Researcher: The target is ribonuclease VapC: MYLLDTNVCIALMKGDRRAALQFNRVFPQCYTTSIVVAELYKGVFGSQQIQRNLQALEELTTYLTVESFDLTAAEEFGRIQAELKQLGRPTGEIDALIAAVARSRSAILVTNNTRHFENIAHLQLEDWLKL

The starting binder is a nanobody, numbered sequentially along its chain: DVQLVESGGGLVQPGGSLRLSCAASGFTLGTFASSWFRQAPGKEREFIGAIGRGSGLTYYAVSEKGRFTISRDNSKNTLYLQMNSLRPEDTAVYYCAALRRPPYSSGPGPDVYWGQGTLVTVSS

The two are predicted to dock like this:
């Protein structure tokens, strides 16, 4: 199970070849989360090309499963934040919410910002935008 | 019970054509993204392409090179793969898959439904 972060979803929407090759490799095990989709809608409605970007987002979501942020992820978010506080290595709240979904489902989190997540234990990371 | 059943595989000469079918039961196929994969002996499973839910938009892997066409007949609840200009390297077990979209809450059951596969052999 591969959970795509916001930047990876944007790369796919823009036709990034690196992201497309990895997406083809692991489809249909590609997922995103409602937290990421919220960020994508924020970008769409804040853009100068709302209708075009809304269409691109809707097309992407015809192929991805969107994972809800549920009670299991909420508990995992609390555990992650406590672990990071104990290490003195905080991360952004949005990143921690996404990581909580990924870790609660034992998913690989796909991100080009691996430094944002590297201090979260038991979370597998892949960077599809390297190389 | 949710099932996907592929059919239409067999032995075909190089340059030939073959149409694979994937019949769905226990769910409405058009409410899900559906896809075709293949797995050659000793190789990892390869994505061929997908058809999106509702709209029927198709997407093909870059390596497909226009020889394969995915379609869906919602009245028959069936996914198709039309394969043309077949080559020996197309020899594989072909699988269909339906990507179940989860509800807003986590539910039990698999996120992907797979068929059993159908063997295609391209040989003179």
């Amino acid at each position: 199970m591969y959970l795509l972060d916001t930047n990876v979803c944007i790369a796919l929407m823009k036709g990034d070849r690196r992201a497309a090759l990895q997406f083809n490799r692991v489809f249909p095990q590609c997922y995103t989360t409602s937290i990421v989709v919220a960020e994508l809608y924020k970008g769409v409605f804040g853009s100068q090309q709302i209708q075009r970007n809304l269409q691109a987002l809707e097309e992407l979501t015809t192929y991805l499963t969107v994972e809800s942020f549920d009670l299991t992820a909420a508990e995992e978010f609390g555990r992650i934040q406590a672990e990071l506080k104990q290490l003195g290595r905080p991360t952004g709240e949005i990143d921690a919410l996404i990581a909580a979904v990924a870790r609660s489902r034992s998913a690989i989190l796909v991100t080009n910002n691996t430094r944002h997540f590297e201090n979260i234990a038991h979370l597998q990371l892949e960077d599809w935008l390297k190389l | 019970d949710v099932q996907l059943v592929e059919s239409g595989g067999g032995l075909v000469q190089p340059g030939g054509s073959l149409r694979l079918s994937c019949a769905a039961s226990g769910f409405t196929l058009g409410t899900f993204a559906s896809s075709w994969f293949r797995q050659a002996p000793g190789k990892e499973r390869e994505f061929i392409g997908a058809i999106g839910r509702g709209s029927g938009l198709t997407y093909y892997a870059v390596s497909e090179k226009g020889r394969f066409t995915i379609s869906r007949d919602n009245s028959k609840n069936t996914l198709y793969l039309q394969m043309n200009s077949l080559r020996p390297e197309d020899t594989a077990v072909y699988y269909c898959a339906a990507l179940r979209r989860p509800p807003y809450s986590s539910g039990p059951g698999p996120d992907v439904y797979w068929g059993q596969g159908t063997l295609v052999t391209v040989s003179s």

Modeller: All structures and changes in binding here are computed predictions, not measurements.

Researcher: What does Ala33→Tyr do in the binder's CDR1?

Modeller: It is predicted to impair binding. Ala33 only grazes target Tyr63 and Thr62, and with tyrosine there is no reliable pose. A large ring may not fit where a methyl group already reaches the target.

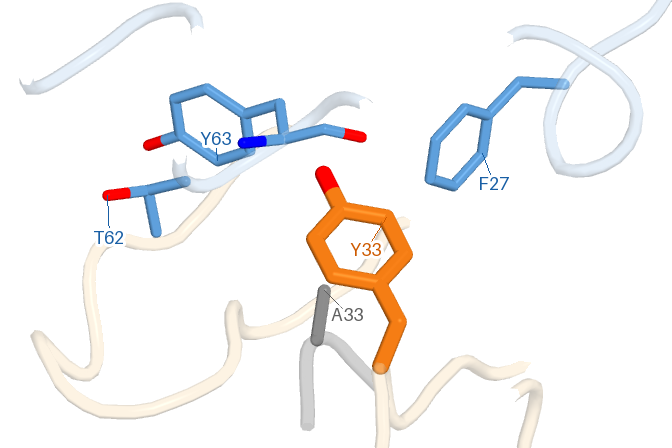
Ala33→Tyr, with the old side chain in gray, the new one in orange and target Phe27, Thr62 and Tyr63 in blue. The close-ups each come from a single predicted structure, whose polar contacts are dashed; some don't hold up in repeat predictions, and the text doesn't count them.

Researcher: And Val112→Phe, in CDR3?

Modeller: That is expected to hurt. Valine rests against target Pro28, while the phenylalanine candidate cannot be placed with confidence. The contact probably suits a compact hydrophobic group.

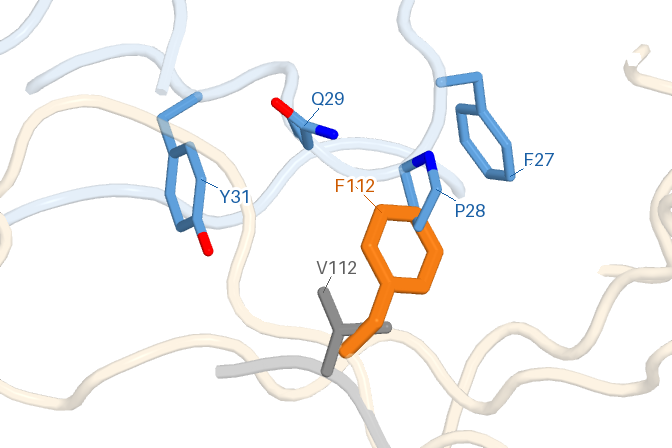
Val112→Phe overlaid on the earlier design's pose, with target Phe27, Pro28, Gln29 and Tyr31.

Researcher: How does Ser105→His fare in the same loop?

Modeller: Predicted binding is essentially unchanged, so serine stays. It brushes target Ser68, whereas histidine finds no lasting partner. The pose shifts, and binder Leu99 loses its packing against target Phe27.

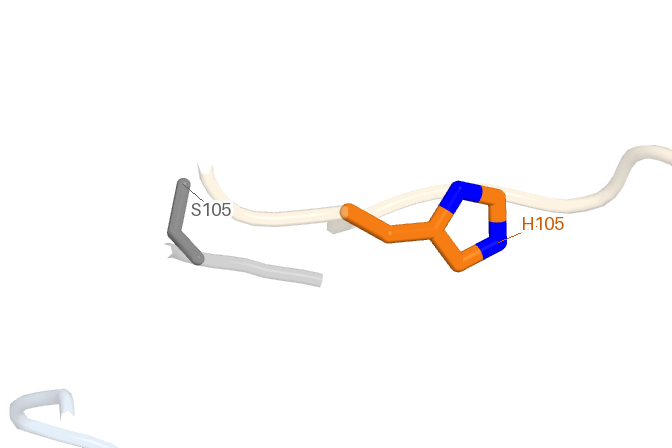
Ser105→His, with the old binder overlaid on the new pose and no target residue near enough to draw.

Researcher: What about Ile51→Asp, in CDR2?

Modeller: The calculation disfavors it. Isoleucine has only marginal contact with target Tyr63, and the new pose is uncertain, so the contacts explain little. A charge in place of a hydrophobic side chain might disturb the nanobody's own packing.

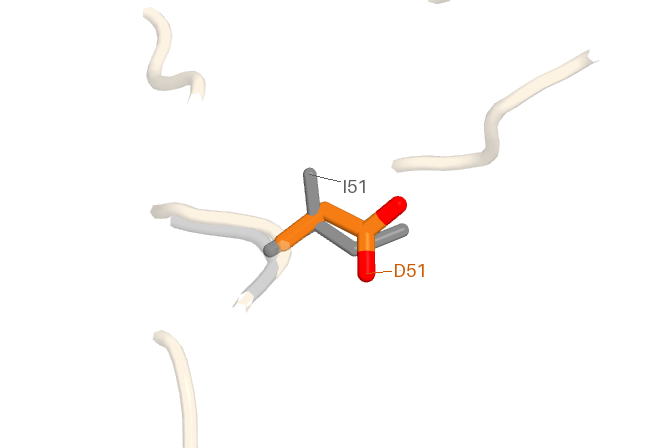
Ile51→Asp overlaid on the earlier design's pose, with no target residue near enough to draw.

Researcher: What happens with Arg101→Leu, in CDR3?

Modeller: It is predicted to destabilize the complex. Arginine lightly touches target Thr65 and Val66, and the leucine candidate has no dependable pose. Length or positive charge may matter here, though such faint contacts cannot establish that.

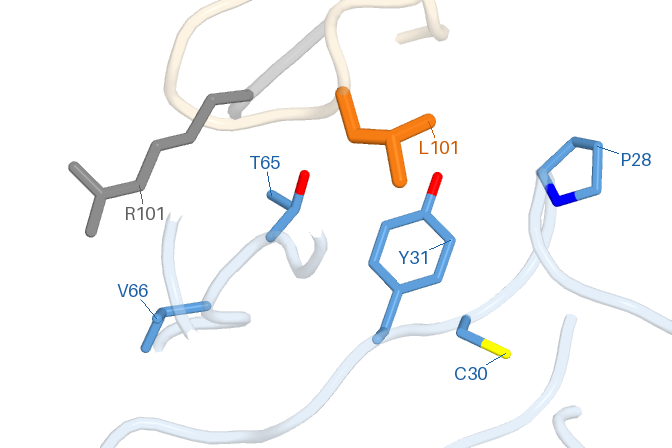
Arg101→Leu, with target Pro28, Cys30, Tyr31, Thr65 and Val66.

Researcher: And Leu99→Trp, also in CDR3?

Modeller: This mutation is expected to hurt. Leucine lies against target Phe27 and Pro28, and no trustworthy arrangement emerges with tryptophan. Both are hydrophobic, so bulk is the likelier problem.

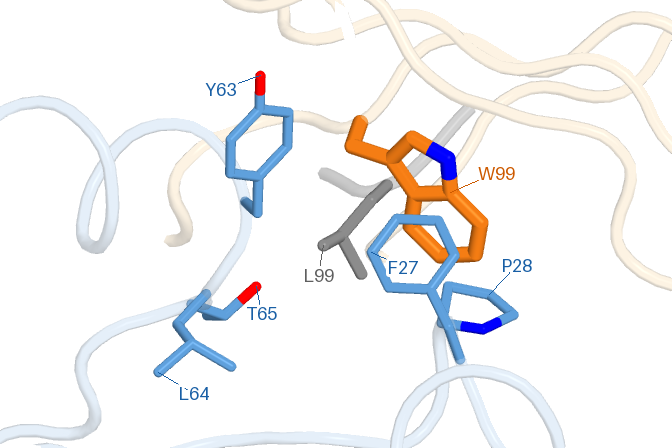
Leu99→Trp, with target Phe27, Pro28, Tyr63, Leu64 and Thr65.

Researcher: What does Asp111→Pro do in that loop?

Modeller: It is predicted to impair binding. Aspartate sits near the like charge of target Glu67, but it also packs against target Tyr31 and hydrogen-bonds to it. The proline candidate's pose is unresolved. Giving up that bond or constraining the backbone may cost more than removing the repulsion gains.

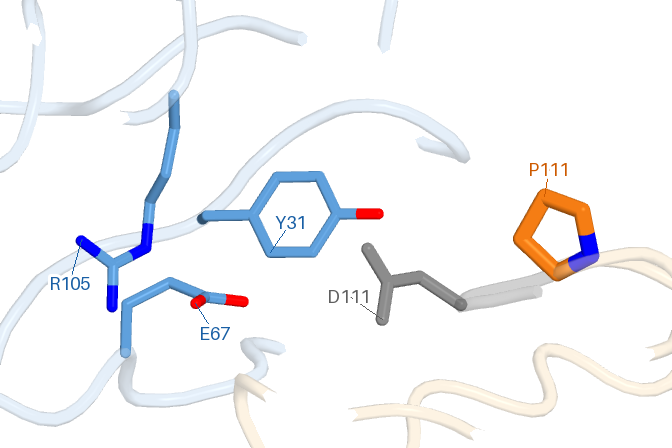
Asp111→Pro, with target Tyr31, Glu67 and Arg105.

Researcher: How about Gly52→His, in CDR2?

Modeller: That candidate is disfavored by the calculation. Glycine skims target Thr62 and Tyr63, and histidine leaves the binder without a convincing placement. The loop may pass too close to the target to admit a ring.

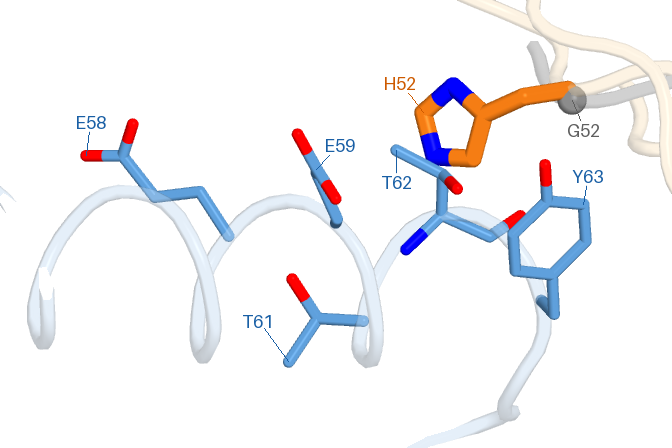
Gly52→His overlaid on the earlier design's pose, with target Glu58, Glu59, Thr61, Thr62 and Tyr63.

Researcher: And Leu57→Pro, in the same loop?

Modeller: It is predicted to improve binding greatly, and this becomes the best design so far. Leucine packs against target Glu59 while its backbone hydrogen-bonds to target Tyr63. In a shifted pose, proline keeps both interactions and adds packing against target Thr62 and Tyr63. Its rigid ring plausibly steadies the loop and fits more closely against this helix.

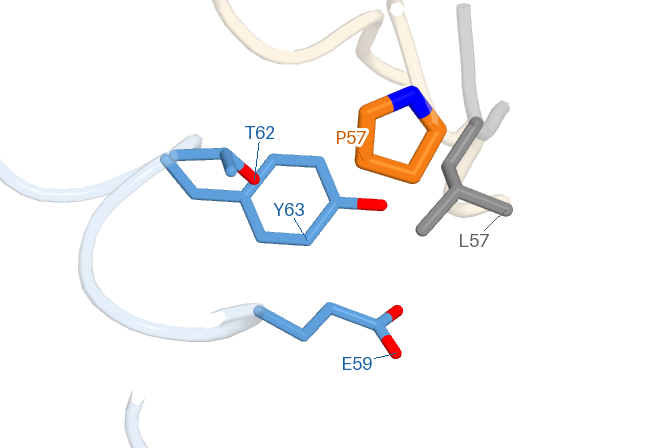
Leu57→Pro, with target Glu59, Thr62 and Tyr63.

Researcher: With Pro57 carried forward, what does Gly52→Ala do?

Modeller: It is expected to hurt badly. Glycine still just reaches target Thr62 and Tyr63, and alanine yields no reliable pose. Together with histidine, this suggests that the position has no room for a side chain, or needs a backbone shape that only glycine adopts easily.

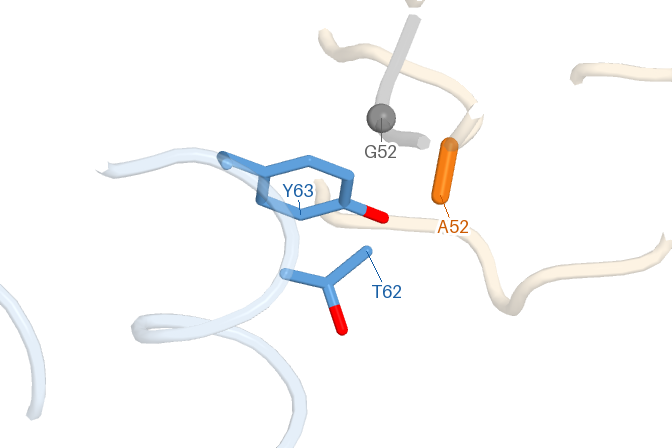
Gly52→Ala, with target Thr62 and Tyr63.

Researcher: What about Leu99→Val, in CDR3?

Modeller: The calculation favors it, so Val99 joins Pro57 in the best design so far. In the current pose, leucine only brushes target Pro28 and Thr65, and valine does the same. The new contact is elsewhere, between binder Phe32 and target Thr65. A shorter side chain may let the neighboring loop settle closer.

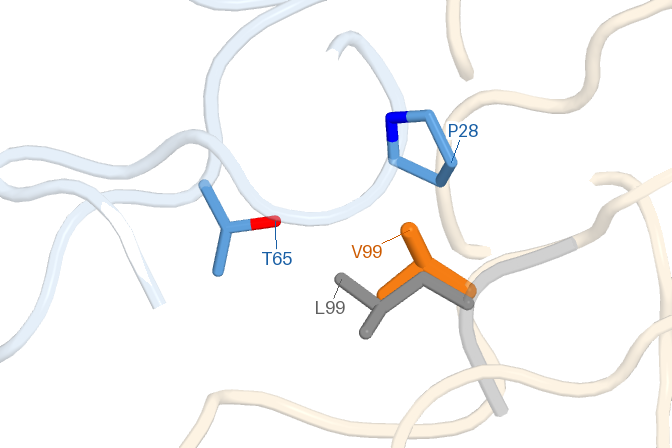
Leu99→Val, with target Pro28 and Thr65.

Researcher: How does Tyr59→Phe fare in CDR2?

Modeller: It is predicted to destabilize the complex severely. Tyrosine packs against target Phe23, Asn24 and Tyr63 and hydrogen-bonds to that asparagine. Phenylalanine loses target Asn24 and meets Phe27 instead as the pose moves. Binder Val62 gains contact with target Ala20 and Leu21, but binder Phe32 and Ala33 come away from target Thr65 and Phe27, and binder Thr58 loses its backbone hydrogen bond to target Tyr63. The hydroxyl seems to hold the wider interface in register.

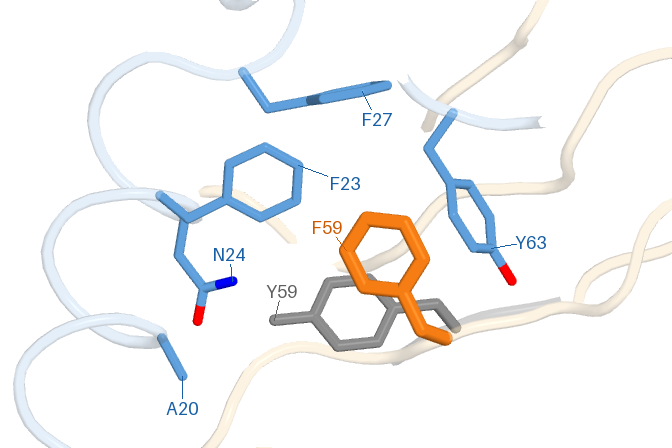
Tyr59→Phe, with target Ala20, Phe23, Asn24, Phe27 and Tyr63.

Researcher: And Ser35→Thr, in CDR1?

Modeller: The calculation strongly disfavors it. Either residue sits against target Phe27, but the pose changes with threonine. Binder Ser106 gains a backbone hydrogen bond to target Arg105, and binder Pro110 reaches target Met1. Meanwhile, binder Ala97 leaves target Pro28, and binder Pro103 leaves target Met1 and Tyr31. One extra methyl group in a tight spot may be enough to displace the binder.

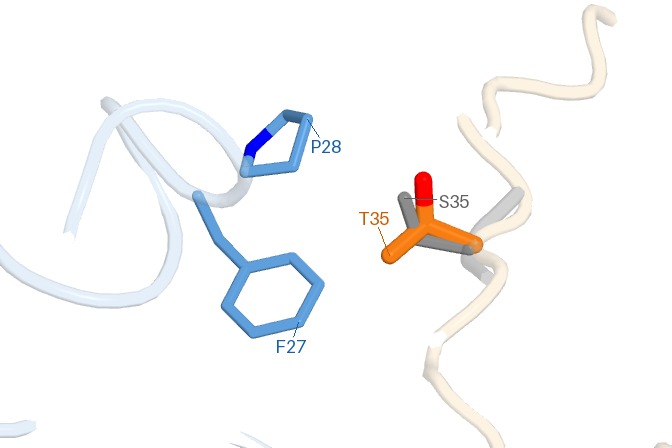
Ser35→Thr, with target Phe27 and Pro28.

Researcher: What comes of Arg53→Thr, in CDR2?

Modeller: It is predicted to impair binding sharply. Arginine hydrogen-bonds to the backbone of target Thr61, packs against target Thr62 and shares a backbone-to-backbone hydrogen bond with it. Threonine keeps only that last bond. In the altered pose, binder Arg101 takes over the bond to target Thr61 and binder Pro110 meets target Tyr31, but binder Phe32, Ala33 and Pro57 all lose some packing. Threonine is probably too short to secure this helix as arginine does.

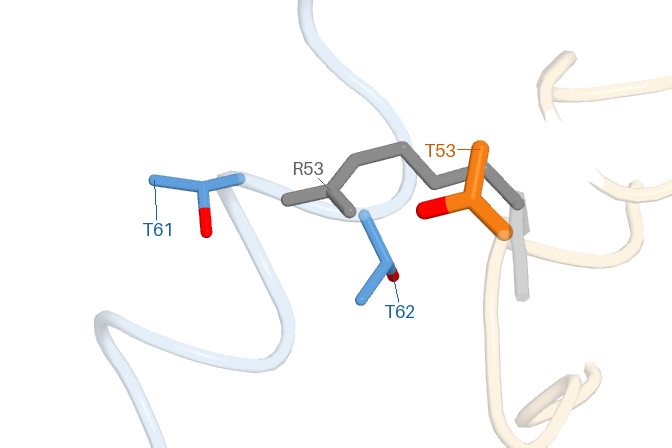
Arg53→Thr, with target Thr61 and Thr62.

Researcher: How about Arg100→Gly, in CDR3?

Modeller: That is expected to help, and Gly100 is kept in the best design so far. Arginine has no consistent target contact, and glycine only grazes target Thr65. Elsewhere, binder Arg101 gains packing and a salt bridge with target Glu67, and binder Arg53 gains a hydrogen bond to target Thr65. Binder Phe32 loses its packing against that threonine, and binder Pro103 parts from target Met1 and Tyr31. Glycine's flexibility may allow polar contacts that outweigh those losses.

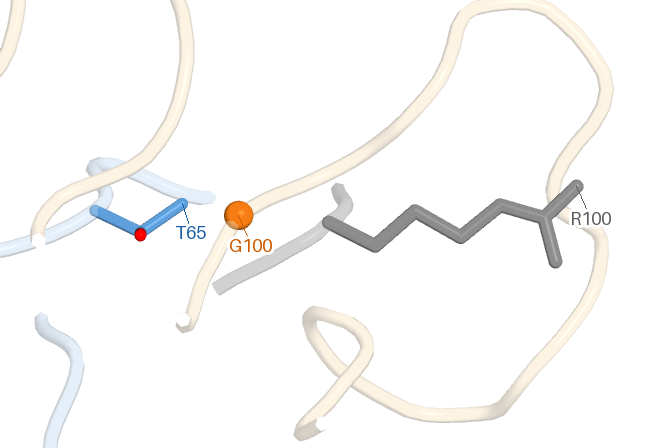
Arg100→Gly, with the old binder overlaid on the new pose and target Thr65 drawn.

Researcher: What does Val99→Tyr do, next to it?

Modeller: It is predicted to destabilize the complex greatly. Valine now packs against target Pro28, and tyrosine reaches target Phe27 as well. However, binder Ala33, Pro57 and Ala97 lose their packing against target Phe27, Thr62 and Pro28, respectively. As with tryptophan, size is the likely cause: the ring appears to gain its contact by prying others apart.

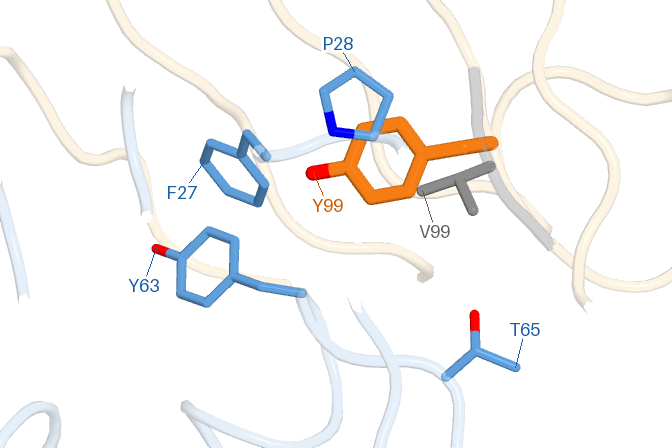
Val99→Tyr, with target Phe27, Pro28, Tyr63 and Thr65.

Researcher: Which design is best overall?

Modeller: Leu57→Pro + Leu99→Val + Arg100→Gly is strongly favored over the start by the calculation, and its interface is predicted with confidence. Its sequence is: DVQLVESGGGLVQPGGSLRLSCAASGFTLGTFASSWFRQAPGKEREFIGAIGRGSGPTYYAVSEKGRFTISRDNSKNTLYLQMNSLRPEDTAVYYCAAVGRPPYSSGPGPDVYWGQGTLVTVSS

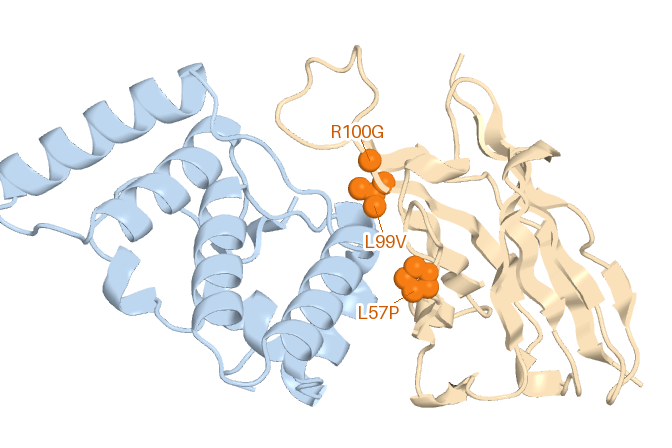
The whole final complex, with the target in pale blue, the binder in pale orange and the side chains that differ from the start as orange spheres.

Researcher: What does this target want from a binder?

Modeller: The predictions favor a close fit around target Phe27 and Pro28. The binder's framework supplies the aromatics Phe37, Phe47 and Trp114, while its loops supply the compact Ala33, Ser35, Ala50, Ala97, Val99 and Val112. Added bulk at binder positions 33, 35, 99 or 112 is disfavored.

Along the target helix carrying Glu59 to Tyr63, they favor binder glycine at 52, proline at 57 and the long hydrogen-bonding side chain of Arg53. Binder Tyr59 offers both a ring for packing and a hydroxyl for target Asn24.

At the adjoining target loop, they favor a flexible binder Gly100 beside a positive Arg101 that pairs with target Glu67, with binder Pro110 packing nearby. They argue against aspartate at binder position 51 and proline at 111, and against assuming that a conservative mutation is safe: one added methyl at 35 or 52, or one missing hydroxyl at 59, carries a large predicted cost.